The target is orotate phosphoribosyltransferase from an unclassified Cenarchaeum: MMNPFIDDLKSTKFIDLKDGLYNIIKERVWIKSDKPFKLASGITSSEYFNIKNLGSDGLALAAALLYKMIQKTDTASIGGLESGAIPLSVATSCMSLAQKSTAPLEWFYVRKDIKGHGTGNTIEGRPAPPVMILDDVITSGGSSLKAIRAIKDQNIDYIGTMCVLFRGDKEHKMALEEEGSFQYIFSHNDFQ

The starting design is a helical minibinder of 64 residues: KLKELIEKFKEAAKNPDNLAEAFQLMFELVKIAGPKIFFEAVAFLSSRDPESLKKFVEAAEKEA

Structure prediction before any mutation:
């Protein structure tokens, strides 16, 4: 499997990177159980994706794949809802630097609305338009939709949303697609 | 200068409530030091433990 830090990521095929990341997710991240889990959302599942097990090599591969997808767009900055989207956004932004881009990706994040003192969610960092919302795992899309709403409420041009793993249903996908483009590297069906 | 940025990063990284500042400083360090410290940056992003922090700082200092 090719190392995502090679000098010329352009010569590295997307499918080769994707196959590498697939193997990491299958072996480290995808956890199957004989008994269903109760997730924080209240949904019961016989499988669980522990994205923290991605490791540095998995995160680097994810960043490389997302960077290749982003390069086909006019995206100037990337980010998502704190805190889950931050490591992926920063790693992808840093990948643009490692590949010596003439227009490196800026990164930002959207704070959760915890205090209720202001209206809407505060955006931190550099949300240079147009923006792409990133997340590692999307199930319902609620976190992504909050980030999209914050961006649009500030009249910042929004292109779309990308994630490593989509675990949602058709309605969840349609809700994101109503807001802009929506792309993912894997769906949960890729691991059945 | 690179050394000054490293010291700012080390200070920001001490505060778990201010990780966004630490990550912005890390981005600036990768911009200056180039691809050689990228892997250490990603390791710190992944784990955020003291060992990965130490390795990133050491890699950045080596490029200074």
């Amino acid at each position: 499997m090719m190392n995502p830090f090679i000098d010329d990521l352009k010569s590295t095929k997307f499918i080769d990177l994707k196959d590498g990341l697939y193997n990491i997710i299958k072996e480290r991240v995808w956890i199957k159980s004989d008994k269903p889990f109760k997730l924080a959302s209240g949904i019961t599942s016989s499988e669980y994706f522990n994205i923290k097990n991605l490791g540095s090599d998995g995160l680097a591969l994810a960043a490389a794949l997302l960077y290749k997808m982003i390069q086909k767009t006019d995206t100037a900055s990337i980010g998502g809802l704190e805190s889950g989207a931050i490591p992926l956004s920063v790693a992808t932004s840093c990948m643009s630097l490692a590949q010596k881009s003439t227009a490196p990706l800026e990164w930002f994040y959207v704070r959760k609305d915890i205090k209720g003192h202001g209206t809407g969610n505060t955006i931190e960092g550099r949300p240079a338009p147009p923006v792409m919302i990133l997340d590692d795992v999307i199930t319902s899309g609620g976190s992504s939709l909050k980030a999209i709403r914050a961006i649009k409420d500030q009249n910042i041009d929004y292109i779309g949303t990308m994630c490593v793993l989509f675990r949602g249903d058709k309605e969840h996908k349609m809700a994101l697609e109503e807001e802009g483009s929506f792309q993912y590297i894997f769906s949960h069906n890729d691991f059945q | 200068k690179l050394k000054e940025l490293i010291e700012k990063f080390k200070e920001a990284a001490k505060n778990p409530d201010n990780l966004a500042e630490a990550f912005q400083l890390m981005f600036e360090l990768v911009k200056i030091a180039g691809p050689k410290i990228f892997f250490e940056a990603v390791a710190f992003l992944s784990s955020r433990d003291p060992e990965s922090l130490k390795k990133f700082v050491e890699a950045a200092e080596k490029e200074a």

The site is a largely nonpolar surface. A helical stretch of the target presents Ile86, Pro87, Val90, Ala91, Ser93, Cys94, Met95, Leu97 and Ala98. It is flanked by a strand bearing Trp107 and Tyr109, and by another helix bearing Ser56, Leu59 and Ala60. The binder's second helix covers the side toward the strand, and its third helix covers the side toward Ser56.

Each variant is made from the best design so far, the current lead, and compared with it. All structures and outcomes here are computed predictions, and none is a laboratory measurement.

We begin by examining Ala20Tyr/Val42Phe/Leu45Glu. In the starting binder, Ala20 touches target Tyr109, Val42 rests on target Ser56, Leu59 and Ala60, and Leu45 covers target Pro87, Val90 and Ala91. Predicted binding is diminished by these swaps, and the starting design remains the lead. The variant cannot be placed reliably on the target. Two added rings may crowd the interface, and a carboxylate is costly to bury against nonpolar residues, but these effects cannot be separated.

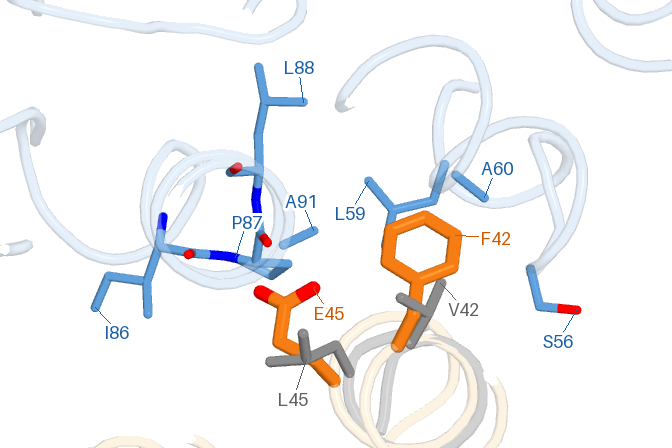
Val42Phe and Leu45Glu laid onto the starting pose near target Ser56, Leu59, Pro87 and Ala91, with old side chains gray, new ones orange and target residues blue. The close-ups each come from a single predicted structure, whose polar contacts are dashed; some don't hold up in repeat predictions, and the text doesn't count them.

Binder Lys31, toward the end of the second helix, lies against target Leu97. If Lys31Arg is introduced, binding is expected to stay about the same, and the swap is not kept. Arginine maintains the Leu97 contact, probably because it too has a flexible hydrocarbon stem beneath a charged tip. A salt bridge also appears between binder Glu28 and target Arg126, with no evident net benefit.

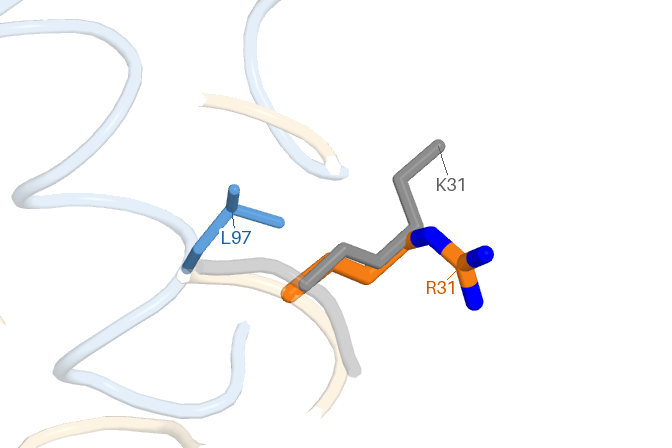
Lys31Arg on the binder beside target Leu97.

Phe27Ile replaces a ring in the binder's second helix that sits among target Ser93, Leu97 and Trp107. Its status: predicted affinity is diminished versus the current lead, which stands. No dependable pose emerges. Both residues are hydrophobic, so the likely issue is shape, with the short, branched isoleucine unable to span the same surface.

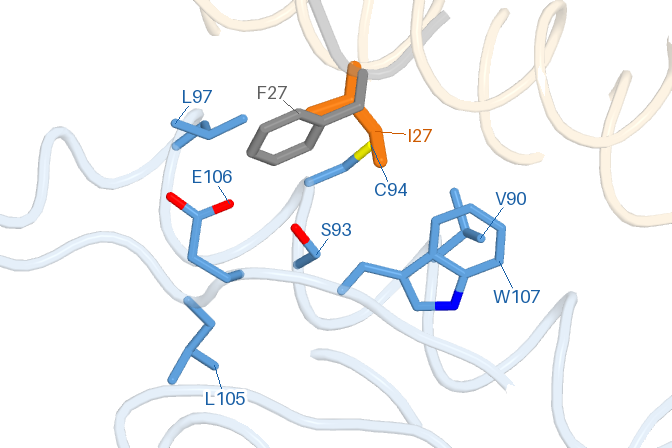
Phe27Ile among target Ser93, Cys94, Leu97 and Trp107.

The binder is next altered by Phe23Ile/Gln24Thr/Lys31Phe. Its Phe23 contacts target Ile86 and Trp107, its Gln24 both touches and hydrogen-bonds to that tryptophan, and its Lys31 meets target Leu97. The modelled grip is loosened, and the swaps are dropped. With the binding arrangement uncertain, there are no new contacts to read. Isoleucine and threonine both branch at the beta carbon, which helices tend to disfavor, though any of the three swaps could contribute.

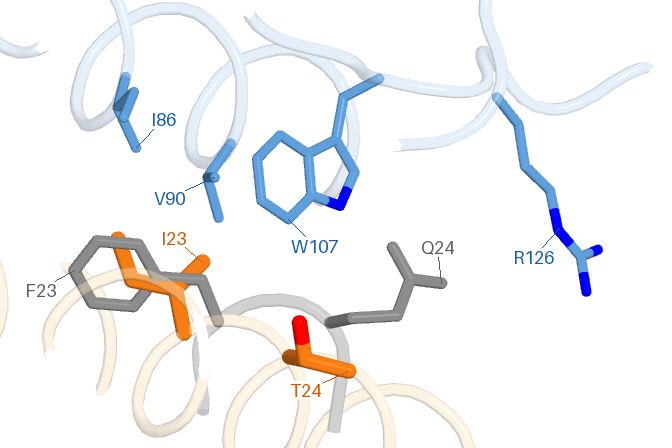
Phe23Ile and Gln24Thr near target Ile86, Val90, Trp107 and Arg126.

Now take Phe23Ile alone, changing only the binder residue that lies on target Ile86 and Trp107. In this variant the predicted interaction is weakened, so the lead is unchanged. Again the binder has no well-defined placement. This swap is enough to do harm without the other two, perhaps through lost ring contact, perhaps through awkward bulk close to the backbone.

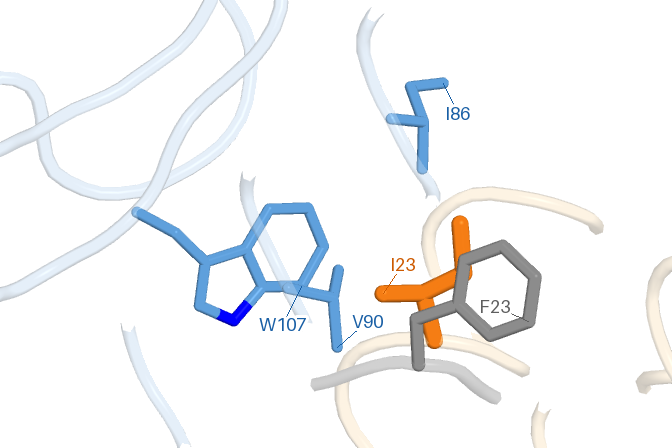
Phe23Ile facing target Ile86, Val90 and Trp107.

Here we examine Phe23Gly, which takes the same ring away from target Ile86 and Trp107 and leaves no side chain. Predicted binding is greatly enhanced, and this variant becomes the current lead. Gly23 only grazes target Val90 and Trp107, but binder Leu19, a helical turn away, now settles onto target Ile86 and Pro87.

A reasonable inference is that the ring was holding the helix off a better fit, and that isoleucine, branched right beside the backbone, gave no relief. Glycine usually costs some helix stability, yet it also lets surfaces approach closely. A residue can make contacts of its own while obstructing those of its neighbors.

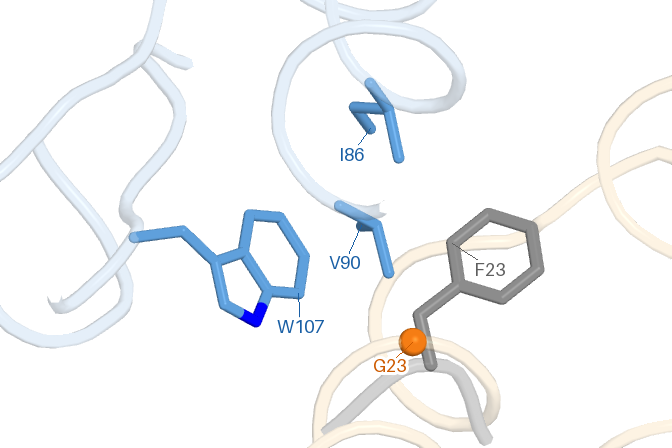
Phe23Gly with target Ile86, Val90 and Trp107.

Consider Phe27Lys/Ile32Glu/Arg48Gly. Binder Phe27 lies against target Ser93, Leu97 and Trp107, whereas binder Ile32, in the second helix, and Arg48, in a loop, have no consistent partner on the target. If these swaps are introduced, binding is predicted to weaken sharply, so none is kept. No trustworthy pose results. Losing the ring is a natural suspect, but the other swaps could disturb the binder's own fold.

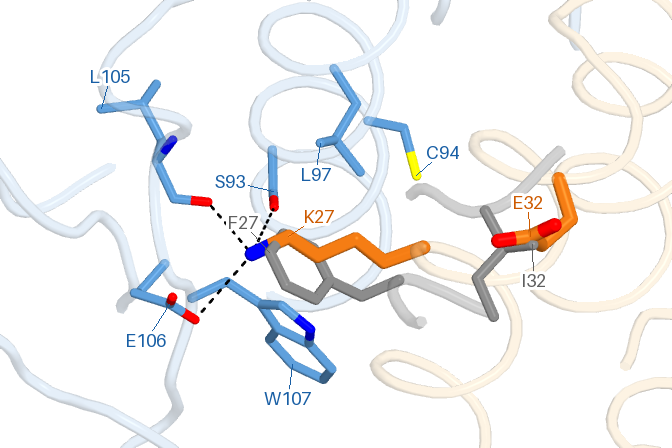
Phe27Lys and Ile32Glu, shown with target Ser93, Leu97 and Trp107.

Phe27Tyr adds a hydroxyl to the binder ring that meets target Ser93, Leu97 and Trp107. Its status: predicted affinity is improved, and Tyr27 joins Gly23 in the current lead. The ring keeps those contacts, and the residue gains a hydrogen bond to the backbone of target Leu105. The benefit probably comes from reaching a polar partner without giving up any packing. Even a mostly nonpolar site offers backbone groups for hydrogen bonding.

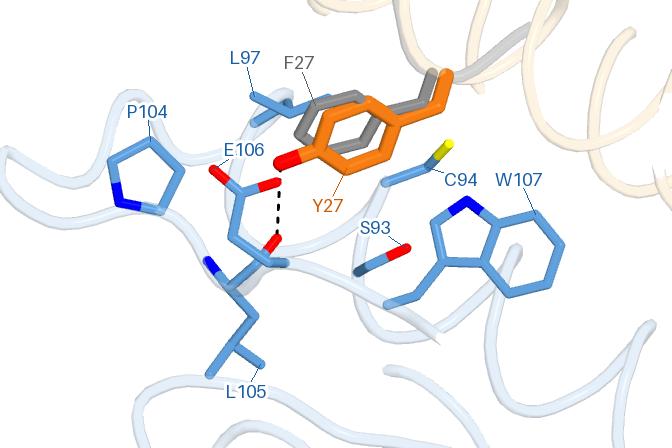
Phe27Tyr among target Ser93, Leu97, Leu105 and Trp107.

The binder is now altered by Gln24Trp, at a position where the lead's glutamine simply rests on target Trp107. Its predicted grip is kept about as it was, and Gln24 stays. The new indole spreads over target Trp107, Tyr109, Glu124 and Gly125. There appears to be room for a large residue here, but the contacts do not explain why the wider coverage brings no gain.

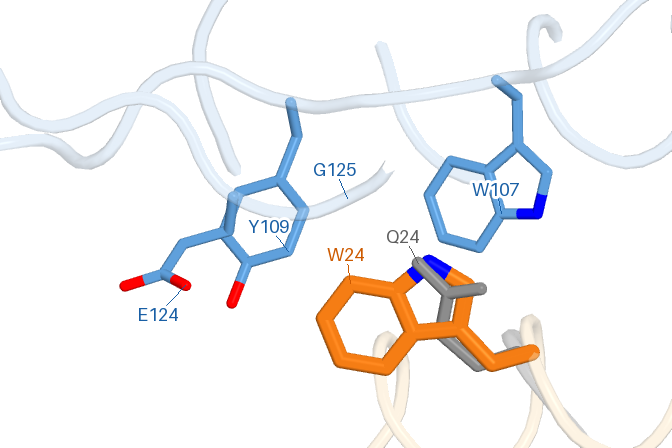
Gln24Trp beside target Trp107, Tyr109, Glu124 and Gly125.

Gly23Phe/Gln24Ser/Tyr27Lys changes three binder residues around target Trp107. Gly23 also brushes target Val90, while Tyr27 contacts target Ser93 and Leu97 and bonds to the Leu105 backbone. In this variant the computed interaction is greatly weakened, and the lead stands. The pose is too uncertain to interpret. Restoring bulk at 23 and removing the tyrosine undo both earlier gains, which plausibly accounts for the loss, although the share of each swap is unknown.

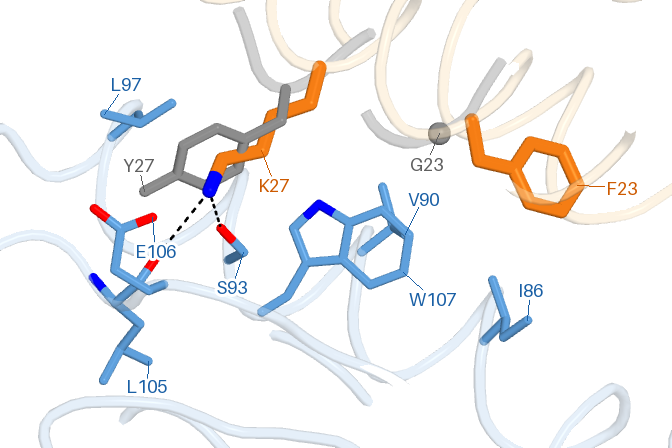
Tyr27Lys and Gly23Phe near target Ile86, Val90, Leu97, Leu105 and Trp107.

Here Gly23Trp is examined, putting the largest side chain where the binder only skims target Val90 and Trp107. Predicted binding is greatly diminished, so Gly23 is retained. The tryptophan reaches target Leu59, Ile86, Pro87 and Val90, and the whole binder shifts. Binder Phe38 picks up target Phe5 and Ala91, and binder Phe39 picks up target Ser56.

Meanwhile the second helix loses its contacts from Leu19 to target Ile86 and from Val30 to target Leu97, along with the Tyr27 hydrogen bond. Bulk at 23 seems to push the helix out of its preferred seat, at a cost the new contacts do not repay.

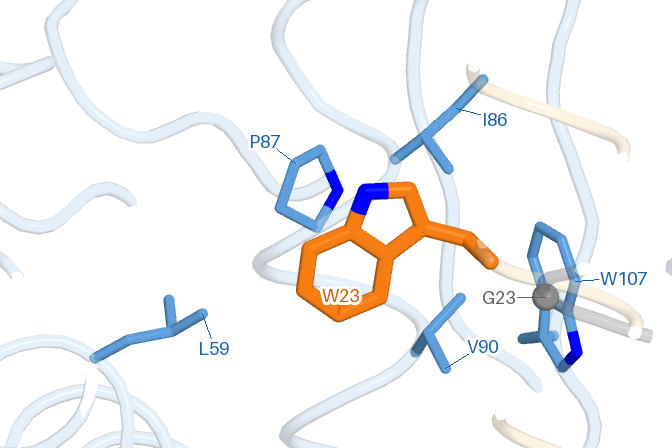
Gly23Trp among target Leu59, Ile86, Pro87, Val90 and Trp107.

Binder Glu58 sits in the fourth helix and makes no lasting contact with the target. If Glu58Asp is introduced, binding is predicted to stay about the same, and the lead keeps its glutamate. Aspartate likewise finds no partner, and a contact between binder Phe39 and target Ile6 disappears at little apparent cost. This fits a swap that preserves charge away from the interface.

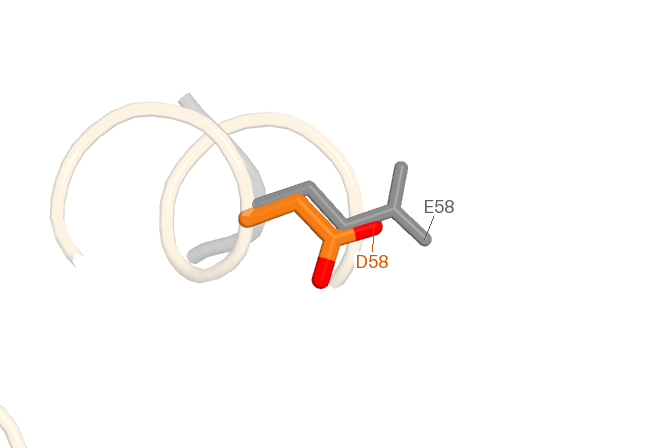
Glu58Asp on the binder, with no target residue near enough to draw.

Lys31Trp places an aromatic side chain where the binder's lysine leans on target Leu97. Its status: predicted affinity is far below that of the current lead, and the swap is discarded. Tryptophan keeps the Leu97 contact and adds target Pro104, while binder Phe39 loses target Ile6. That same loss accompanied Glu58Asp, so the contacts do not explain the drop. Since arginine was tolerated, this position may prefer a flexible, charged residue to a rigid ring.

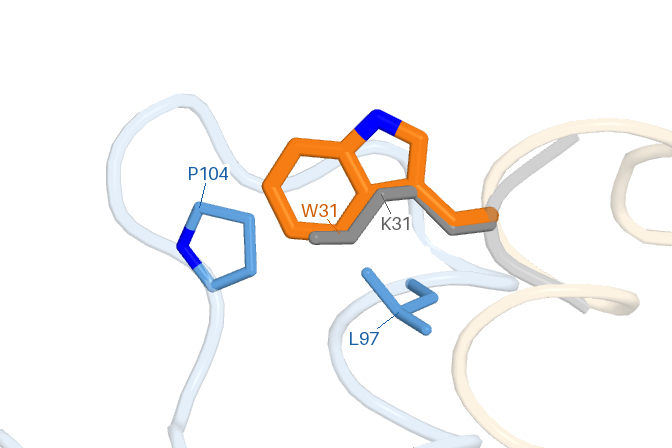
Lys31Trp next to target Leu97 and Pro104.

The binder is altered by Gln24Pro, within the second helix where it passes over target Trp107. Its modelled grip is greatly loosened, and the lead is unchanged. Proline still touches Trp107, but binder Tyr27 no longer does. Proline lacks the amide hydrogen needed for a helical hydrogen bond, so it probably distorts the helix and misplaces the tyrosine one turn along.

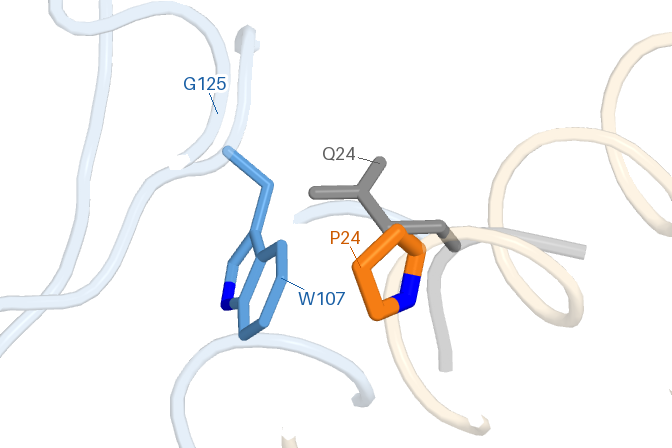
Gln24Pro beside target Trp107 and Gly125.

Leu45Val shortens a side chain in the binder's third helix that covers target Pro87, Val90 and Ala91. In this variant the predicted interaction is much weakened, and Leu45 stays. Valine reaches only Val90. The swap looks conservative, but leucine's extra length appears necessary to fill this nonpolar patch.

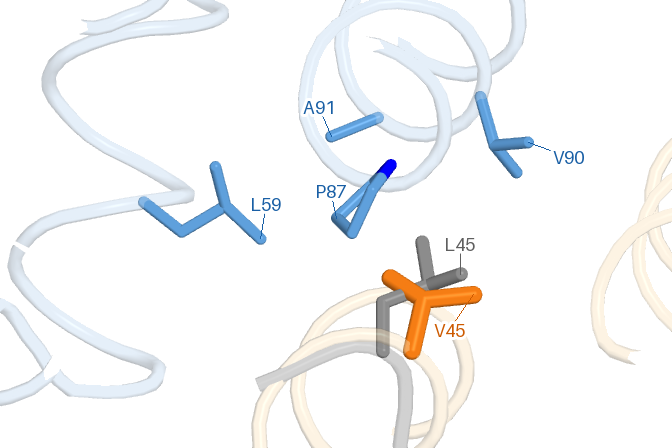
Leu45Val facing target Leu59, Pro87, Val90 and Ala91.

Here we examine Ala20Gly/Gln24Met/Phe39Glu. Binder Ala20 touches target Tyr109, binder Gln24 touches target Trp107, and binder Phe39, in the third helix, contacts target Asn3, Ile6 and Ala60. Predicted binding is enhanced, and all three swaps enter the current lead. Gly20 makes only glancing contact with target Ile86, Trp107 and Tyr109, while Met24 extends across target Trp107, Phe108, Tyr109 and Gly125. Binder Glu39, Phe38 and Val42 all meet target Phe5, with Phe38 giving up target Ile6, and binder Met26 gains target Val90.

Flexible, nonpolar methionine should suit the aromatic strand, and glycine may again permit a closer fit. No variant isolates these swaps, however, so the credit belongs to the set.

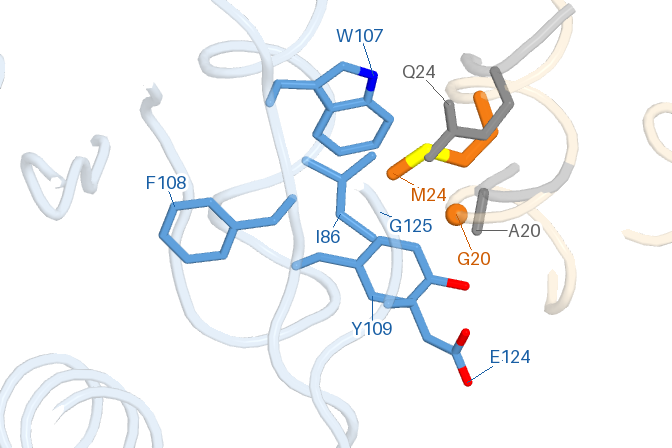
Gln24Met and Ala20Gly near target Ile86, Trp107, Phe108, Tyr109 and Gly125.

Now consider Tyr27Ala/Glu28Tyr/Lys31Gln. In the lead, Tyr27 contacts target Ser93, Cys94, Leu97 and Trp107 and bonds to the Leu105 backbone. Binder Glu28 forms a salt bridge with target Arg126, and binder Lys31 lies on target Leu97, close to the like charge of that arginine. If these swaps are introduced, binding is expected to weaken greatly, so they are set aside.

Ala27 scarcely reaches Leu97 and Trp107, Tyr28 has no stable partner, and Gln31 stays on Leu97. Binder Met24, Met26 and Pro35 also lose target Gly125, Val90 and Lys100, respectively. Any relief of charge repulsion is probably outweighed by losing the packing at 27 and the salt bridge together.

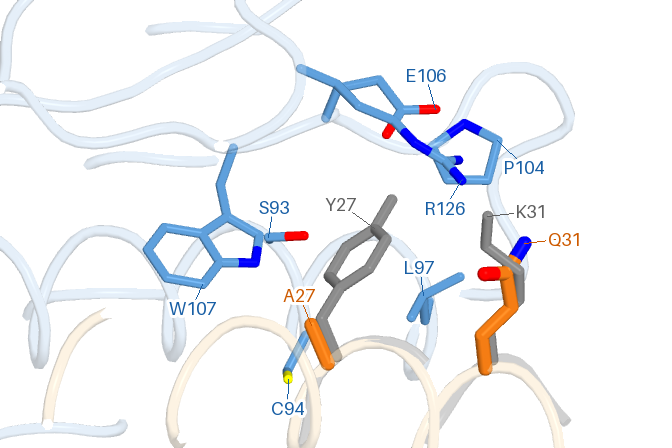
Tyr27Ala and Lys31Gln with target Ser93, Leu97, Trp107 and Arg126.

Tyr27Arg exchanges the binder ring lying on target Ser93, Cys94, Leu97 and Trp107, and bonded to Leu105, for a long, positively charged side chain. Its status: predicted affinity is roughly retained, and the lead keeps Tyr27. Arginine lies along Cys94, Leu97 and Trp107, hydrogen-bonds to Ser93 and the Leu105 backbone, and forms a salt bridge with target Glu106. Binder Pro35 loses target Lys100.

An aromatic ring therefore seems dispensable if its replacement has enough reach, a flat face and a hydrogen-bond donor. Lysine lacks that flat group, but it appeared here only alongside other swaps, so the comparison is tentative.

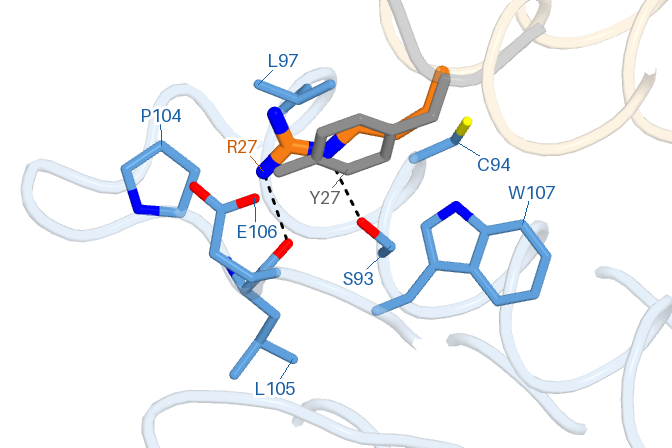
Tyr27Arg among target Ser93, Leu97, Leu105, Glu106 and Trp107.

The best design overall carries Ala20Gly/Phe23Gly/Gln24Met/Phe27Tyr/Phe39Glu and is predicted to bind far better than the start, with a confidently modelled interface: KLKELIEKFKEAAKNPDNLGEAGMLMYELVKIAGPKIFEEAVAFLSSRDPESLKKFVEAAEKEA

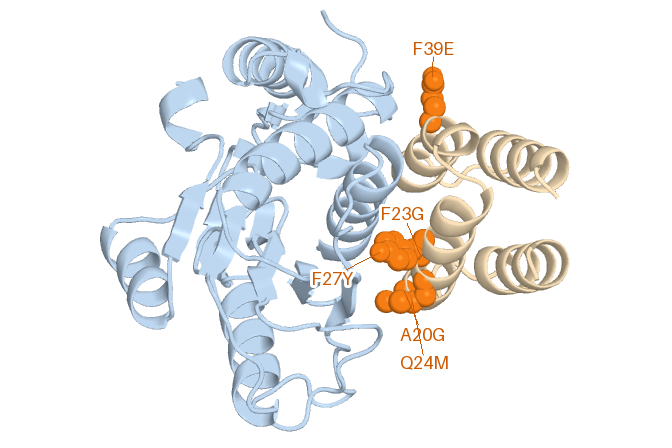
The whole final complex, with the target pale blue, the binder pale orange and the side chains that differ from the start as orange spheres.

The predictions favor a binder whose second helix fits closely along the target. That means glycine at 23, with Leu19 lying on target Ile86 and Pro87. Position 27 wants a long side chain that packs against target Leu97 and Trp107 and hydrogen-bonds to the Leu105 backbone, a role tyrosine and arginine fill about equally well. Met24 on the target's aromatic strand is favored as part of a set with Gly20 and Glu39. Binder Met26 and Val30 add nonpolar contact, Glu28 pairs with target Arg126, and position 31 accepts lysine or arginine.

On the binder's third helix, the predictions favor the full length of Leu45 over target Pro87, Val90 and Ala91. Binder Pro35, Phe38, Val42 and Ser46 complete that face, though none was varied alone. The choices to avoid, as modelled, are bulky or beta-branched residues at 23, proline at 24, short side chains at 27, tryptophan at 31 and valine at 45.